The target is the flavin reductase (DIM6/NTAB) family NADH-FMN oxidoreductase RutF, from Bacteria; the sequence shown may be one domain of it.

Target: MARSIAELFQRLTTGIYVIGVADGNRRDAFTAAWLTQVSFDPLMVALSVNPDNASHAMLKNSGRFAVTILKQEQLELARHFGTRSGADTDKLAPIDWAETPAGMPYLKAALAWLDCRVNTITPAGDHELVLASVHAGELLDAEAVPMSDAETGNMDNSAALFPASFPSDHGHS

Starting binder: SSSGALFSLEENKEYQRKAIIEALRKMIAELEKDGKAPDLLAKHKELLEFVENNPGKVDEAHARLLAAVKEYNGNGYQMPGWQ

Every structure and every binding outcome described here is computed by a model, and none has been measured in an experiment.

The first variant carries Q78N, in the loop near the binder's C-terminus. I'd call this mutation neutral for binding the target, as far as the prediction goes, so the starting binder remains the working design. Q78 rests against the target's F30 and G82, and its side chain hydrogen-bonds to the backbone of F81. N78 gives up those contacts and hydrogen-bonds to the backbone of the target's R84 instead. Asparagine is shorter but carries the same amide group, so one polar contact may simply stand in for another.

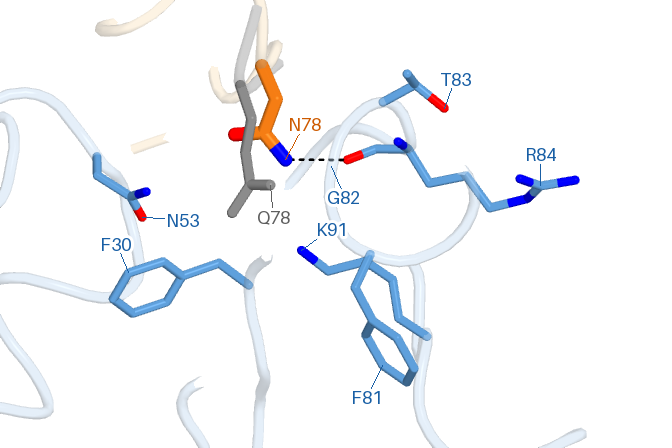
Close-up of Q78N, with the old side chain in gray, the new one in orange and target residues, including F30, F81, G82 and R84, in blue. These views use one predicted model apiece and draw its polar contacts as dashes; the text goes by what most predictions agree on, which may be fewer bonds.

The next variant carries K70R, on the binder's third helix. The predicted affinity conferred by K70R equals that of the running best, and the working design is unchanged. K70 forms a salt bridge with the target's D52, whereas R70 keeps the positive charge but makes only slight contact with that aspartate. Since the predicted binding holds, this salt bridge probably contributes little by itself.

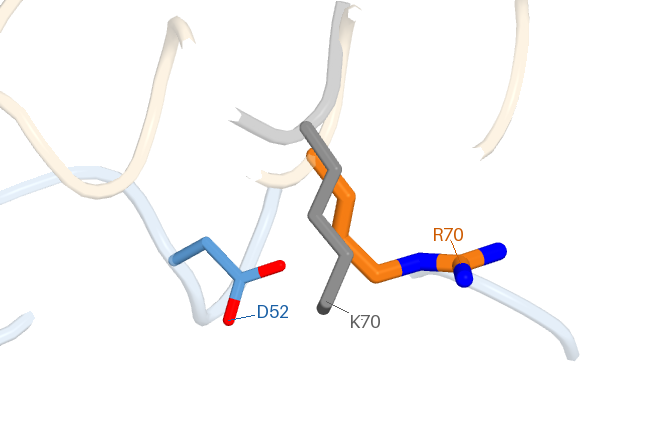
Close-up of K70R beside the target's D52.

Two mutations come together in the following variant: F7Q, in the N-terminal loop, and G76E, in the loop after helix 3. The target is predicted to bind this variant as readily as the running best, which stays in place. F7 only grazes the target's R3, and Q7 has no lasting contact at all. G76 lies lightly along S85 and G86, while E76 rests against A87 but brings its negative charge close to the target's D88. That repulsion may offset the added contact, though the pair cannot be separated.

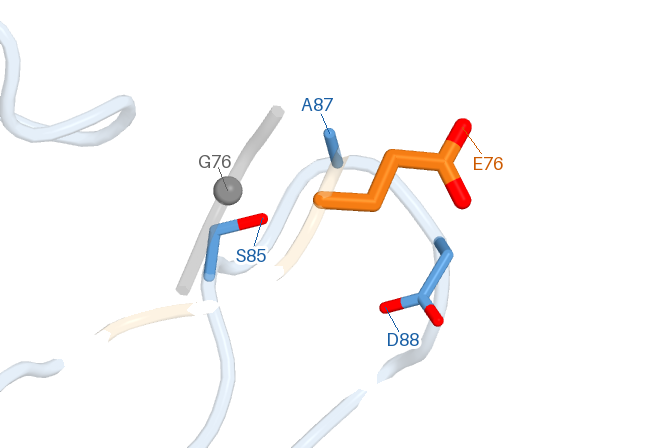
Close-up of G76E near the target's S85, A87 and D88.

A23D, on helix 1, is next combined with L65F, on helix 3. Model output for the pair: unaltered binding to the target, and no change of working design. A23 lightly touches the target's N157 and A160, and D23 sits more firmly against both. L65 lies on A160, and so does F65. Nearby, the binder's M79 loses its contacts with the target's G82 and T83. Both new side chains fit, but the larger ring at 65 finds no additional partner, which may be why nothing is gained.

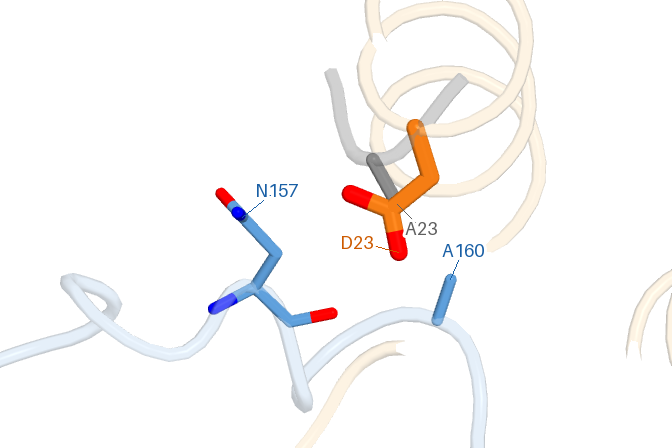
Close-up of A23D with the target's N157 and A160.

Q83F changes the binder's last residue. I'd call it neutral for binding the target, on the model's evidence, and the working design stands. Q83 lies against the target's A32 and W34; its side chain hydrogen-bonds to the backbone of A33, and its own backbone bonds to H127. F83 loses all of this and settles against D156. A phenyl ring cannot replace the amide's hydrogen bonds, yet the prediction shows no penalty, and the contacts do not explain why.

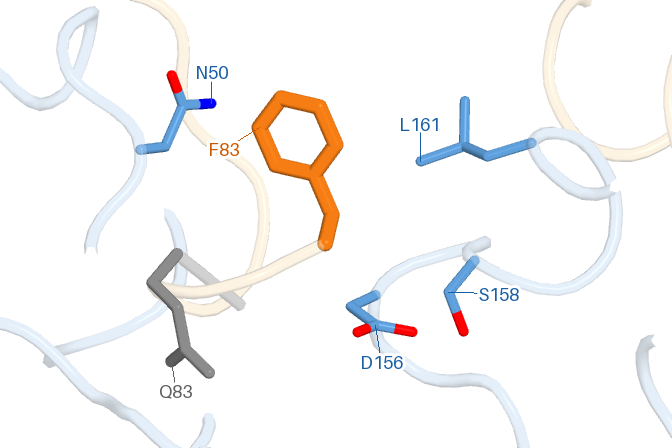
Close-up of Q83F, with the old binder laid onto the new pose and the target's N50, D156, S158 and L161 drawn.

The next variant joins F7L, in the N-terminal loop, with Q83N, at the C-terminus. The predicted affinity conferred by F7L and Q83N exceeds that of the running best, and the variant becomes the working design. Where F7 barely met R3, L7 nestles against the target's A2, R3 and S4, and its backbone pairs with that of R3. N83 keeps the backbone bond to H127, while its side chain now hydrogen-bonds to the backbone of both A33 and W34. The neighboring A5, L6 and L9 of the binder also gain contacts, with R3, F166 and A164 respectively. A compact nonpolar side chain at 7 and a short amide at 83 both appear to suit their surroundings, but the gain belongs to the pair.

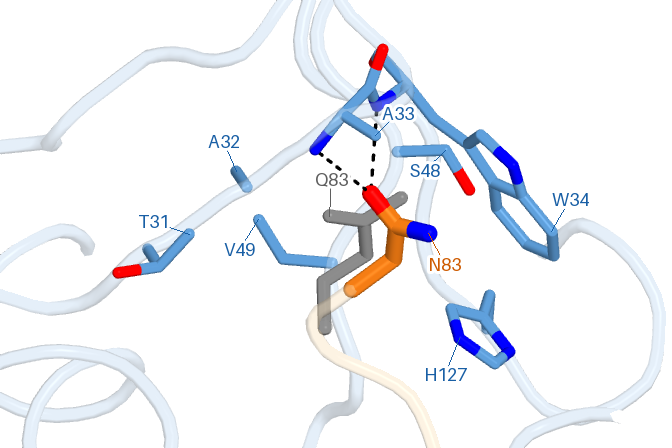
Close-up of Q83N with the target's A32, A33, W34 and H127 among the residues drawn.

N75K lies at the end of helix 3. The target is predicted to associate with this variant as readily as with the running best, so L7 and N83 are carried on without it. N75 scarcely reaches the target's G86. K75 forms a backbone-to-backbone hydrogen bond with A87, but Q78 loses its bond to N53, and M79 loses its contacts with G82 and D156. The lysine side chain itself meets nothing, so its charge probably matters little here.

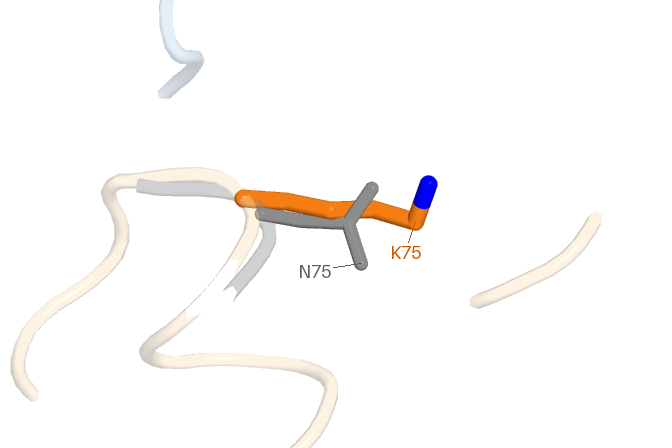
Close-up of N75K, where no target residue is close enough to be drawn.

N12H, on helix 1, is tried with P80L, in the C-terminal loop. Model output for this variant: impaired binding to the target, so the working design is kept. N12 rests against the target's A164; H12 turns to S4 and hydrogen-bonds to the backbone of R3. P80 touches both N157 and L161, and L80 keeps only N157. Contacts from A5, L6 and L7 to the target's N-terminal segment and F166 are also reduced. The bulkier histidine may crowd that neighborhood, but either mutation could be responsible.

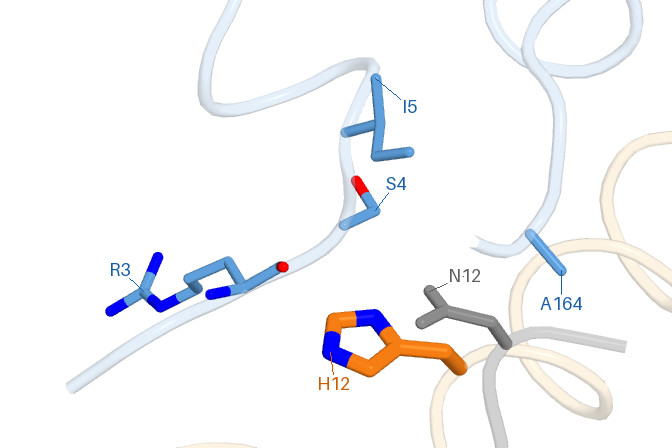
Close-up of N12H near the target's R3, S4, I5 and A164.

The next variant shortens two helix residues, with Y15A on helix 1 and L66S on helix 3. I'd call the combination a loser for binding the target, in the model's estimate, and it is set aside. Y15 sits against the target's S4 and L66 against L161. Neither A15 nor S66 is placed reliably enough to describe its contacts. Both mutations remove nonpolar bulk, a likely source of the loss, but their shares are unknown.

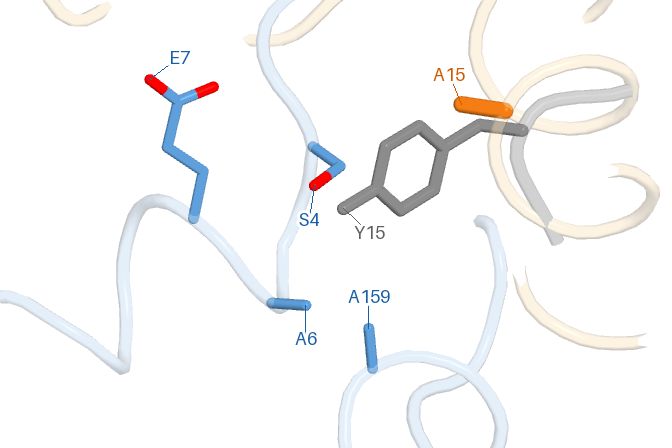
Close-up of Y15A with the target's S4, A6, E7 and A159.

Proline then enters two loops at once, through L7P and M79P. The predicted affinity conferred by the pair equals that of the running best, and the working design keeps L7 and M79. P7 retains only R3 from the set L7 had touched and loses the backbone bond. P79 drops G82, T83 and D156 for a faint contact with N50. Elsewhere the binder's H62 gains F162 and P163, and W82 gains a hydrogen bond to the backbone of the target's G82. These gains may compensate for the losses.

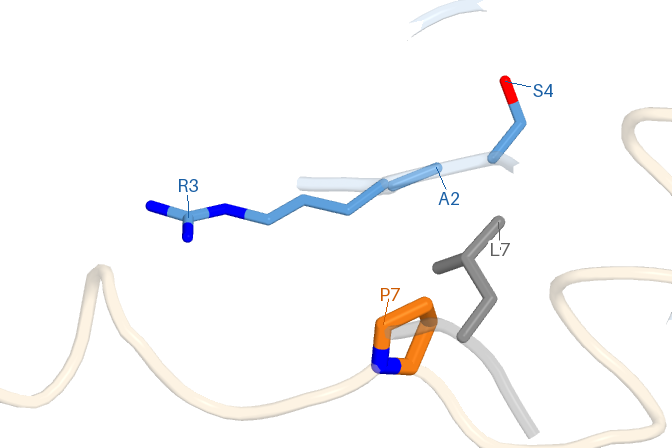
Close-up of L7P with the target's A2, R3 and S4.

M79N and W82A fall close together in the C-terminal loop. The target is predicted to associate with this variant far less readily than with the running best, and the working design is retained. W82 lies among the target's I16, T31, A78, G82, T152, M155 and D156, with its backbone bonded to D156, while M79 touches G82, T83 and D156. Neither replacement has a dependable predicted position. Losing the large aromatic surface of tryptophan is the likeliest cause, although M79N may add to the damage.

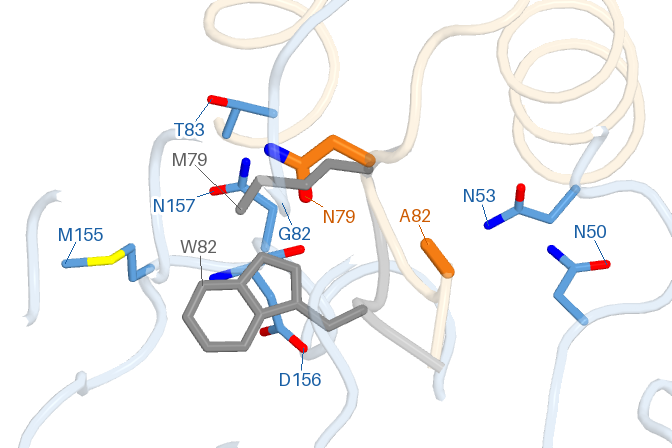
Close-up of W82A and M79N, with the variant laid onto the earlier design's pose and the target's G82, T83, M155 and D156 among the residues drawn.

Y15L returns to helix 1 with a single mutation. Model output for Y15L: unaltered binding to the target, leaving Y15 in the working design. Y15 rests on S4, while L15 makes only light contact with R3 and S4. The neighboring A5 and L7 lose their backbone bonds to R3, and L6 loses F166. Leucine is still sizable and nonpolar, which may be enough at this position.

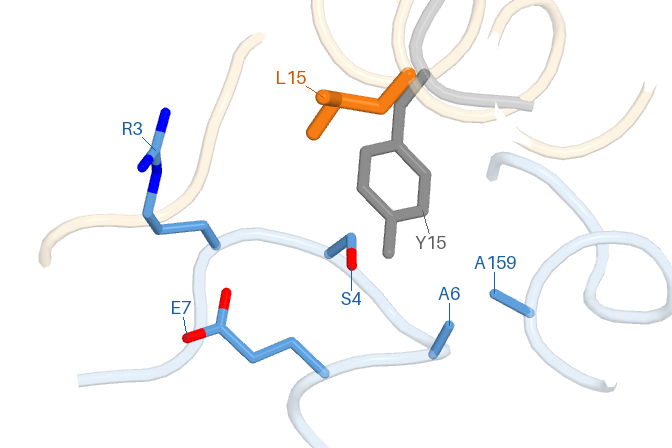
Close-up of Y15L with the target's R3, S4, A6, E7 and A159.

N12E and E30H both sit on helix 1, toward opposite ends. I'd call this pair a winner for binding the target, by prediction, and both mutations are carried forward. N12 touches only A164. E12 reaches S4, I5 and A164, and its side chain hydrogen-bonds to the backbone of I5. E30 brushes T83, R84 and S85, and H30 barely meets T83. The longer, polar glutamate plausibly helps, but no variant tests it without E30H.

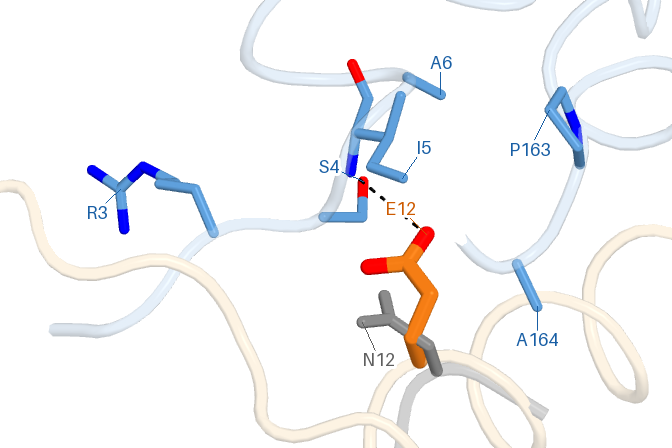
Close-up of N12E with the target's S4, I5 and A164 among the residues drawn.

Two acids are then placed on helix 1 by Y15E and A19E. The predicted affinity conferred by this pair trails that of the running best, and the working design does not change. Y15 rests on the target's S4 and E7, whereas E15 holds no lasting contact. A19 lies on A159 and A160, and E19 still does. Contacts from A5 and L6 to R3, L8 and F166 disappear as well. A negative charge at 15 is poorly matched to the nearby E7, a plausible though unisolated cause.

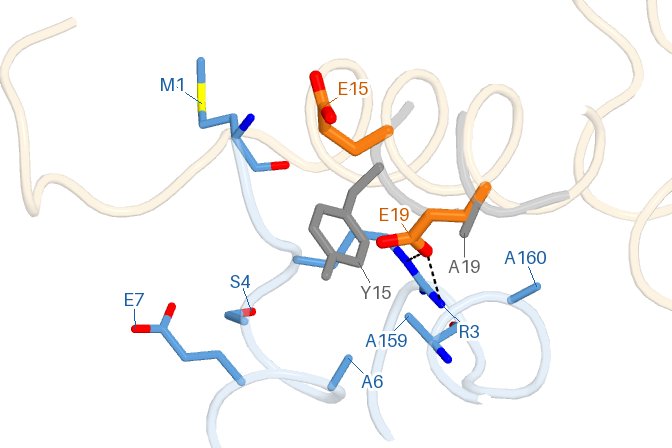
Close-up of A19E and Y15E with the target's S4, E7, A159 and A160 among the residues drawn.

M79F alters the C-terminal loop alone. The target is predicted to associate with this variant more readily than with the running best, so F79 joins the working design. M79 sits against T83 and D156; F79 moves to N157 and L161. Y15 loses E7 and P80 loses N157, while H30 gains a hydrogen bond to the backbone of R84. The aromatic ring probably makes better use of the nonpolar surface at L161.

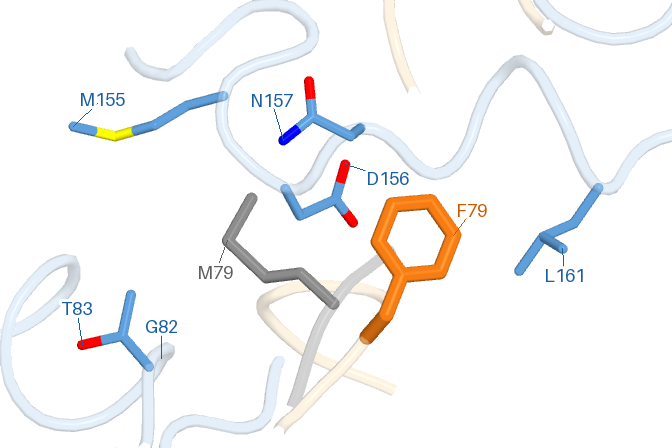
Close-up of M79F with the target's T83, D156, N157 and L161 among the residues drawn.

A5E is a mutation in the N-terminal loop. Model output for A5E: unaltered binding to the target, so A5 stays. Both A5 and E5 form the same backbone-to-backbone hydrogen bond with the target's R3. Because that bond does not depend on the side chain, the exchange has little to act on.

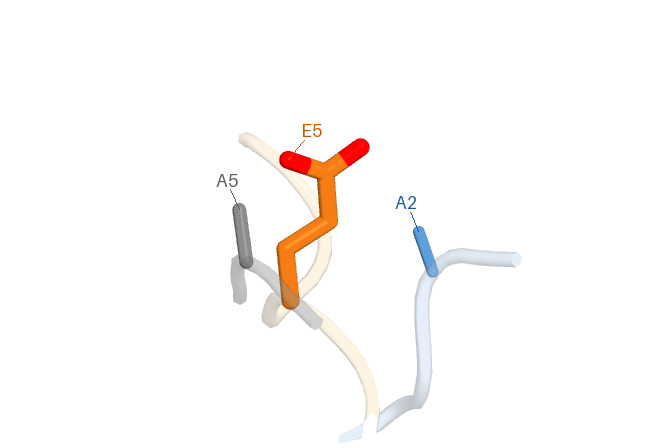
Close-up of A5E beside the target's A2.

D34Q lies at the end of helix 1. I'd call it a winner for binding the target, again as a prediction, and it enters the working design. D34 hydrogen-bonds to the target's S85. Q34 keeps that bond and also rests against the serine, even as L6 loses R3 and K26 loses N157. The longer, uncharged side chain may simply cover S85 better.

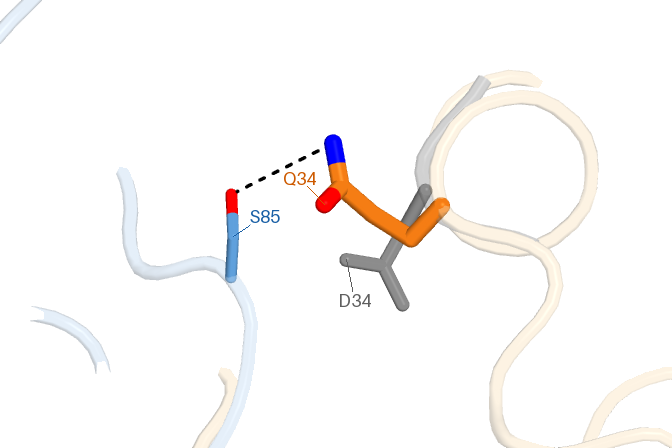
Close-up of D34Q with the target's S85.

The D34Q variant is the best design overall, predicted to bind far better than the starting binder. It combines F7L, N12E, E30H, D34Q, M79F and Q83N.

Final binder: SSSGALLSLEEEKEYQRKAIIEALRKMIAHLEKQGKAPDLLAKHKELLEFVENNPGKVDEAHARLLAAVKEYNGNGYQFPGWN

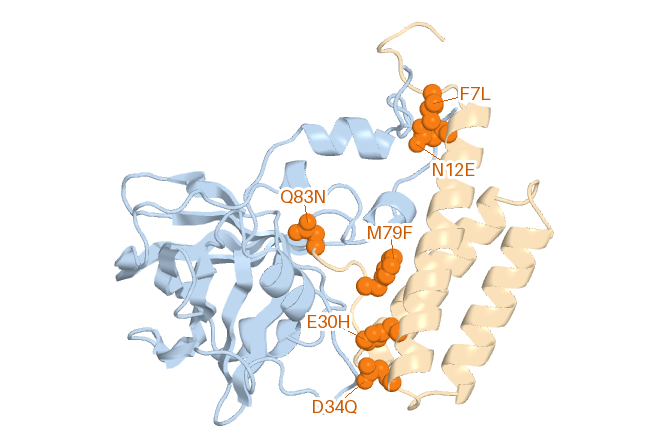
The whole final complex, with the target in pale blue, the binder in pale orange and the side chains that differ from the start shown as orange spheres.

Taken together, the predictions favor a binder that fills this target's nonpolar patches and satisfies its exposed backbone. The C-terminal loop appears to carry much of the interface. W82 should stay large and aromatic, since the variant without it suffers the heaviest predicted loss, albeit alongside M79N. Position 79 favors phenylalanine, which improves the prediction by itself. At 83, a short amide that bonds to the backbone of A33 and W34 looks favorable, although its gain came with F7L and phenylalanine there was tolerated.

On helix 1, position 15 accepts tyrosine or leucine; alanine and glutamate there both accompanied losses, each with a second mutation. Position 12 seems to suit glutamate, which bonds to the backbone of I5, better than histidine, but both were tested in pairs. Position 34 favors glutamine against S85. In the N-terminal loop, leucine at 7 looks promising, with the same doubt about its partner, and residue 5 matters mainly through its backbone.

What to avoid, on these predictions, is stripping bulk from the nonpolar contacts or setting an acid beside the target's E7. Polar swaps at 70, 75 and 78 change little, so effort is better spent elsewhere.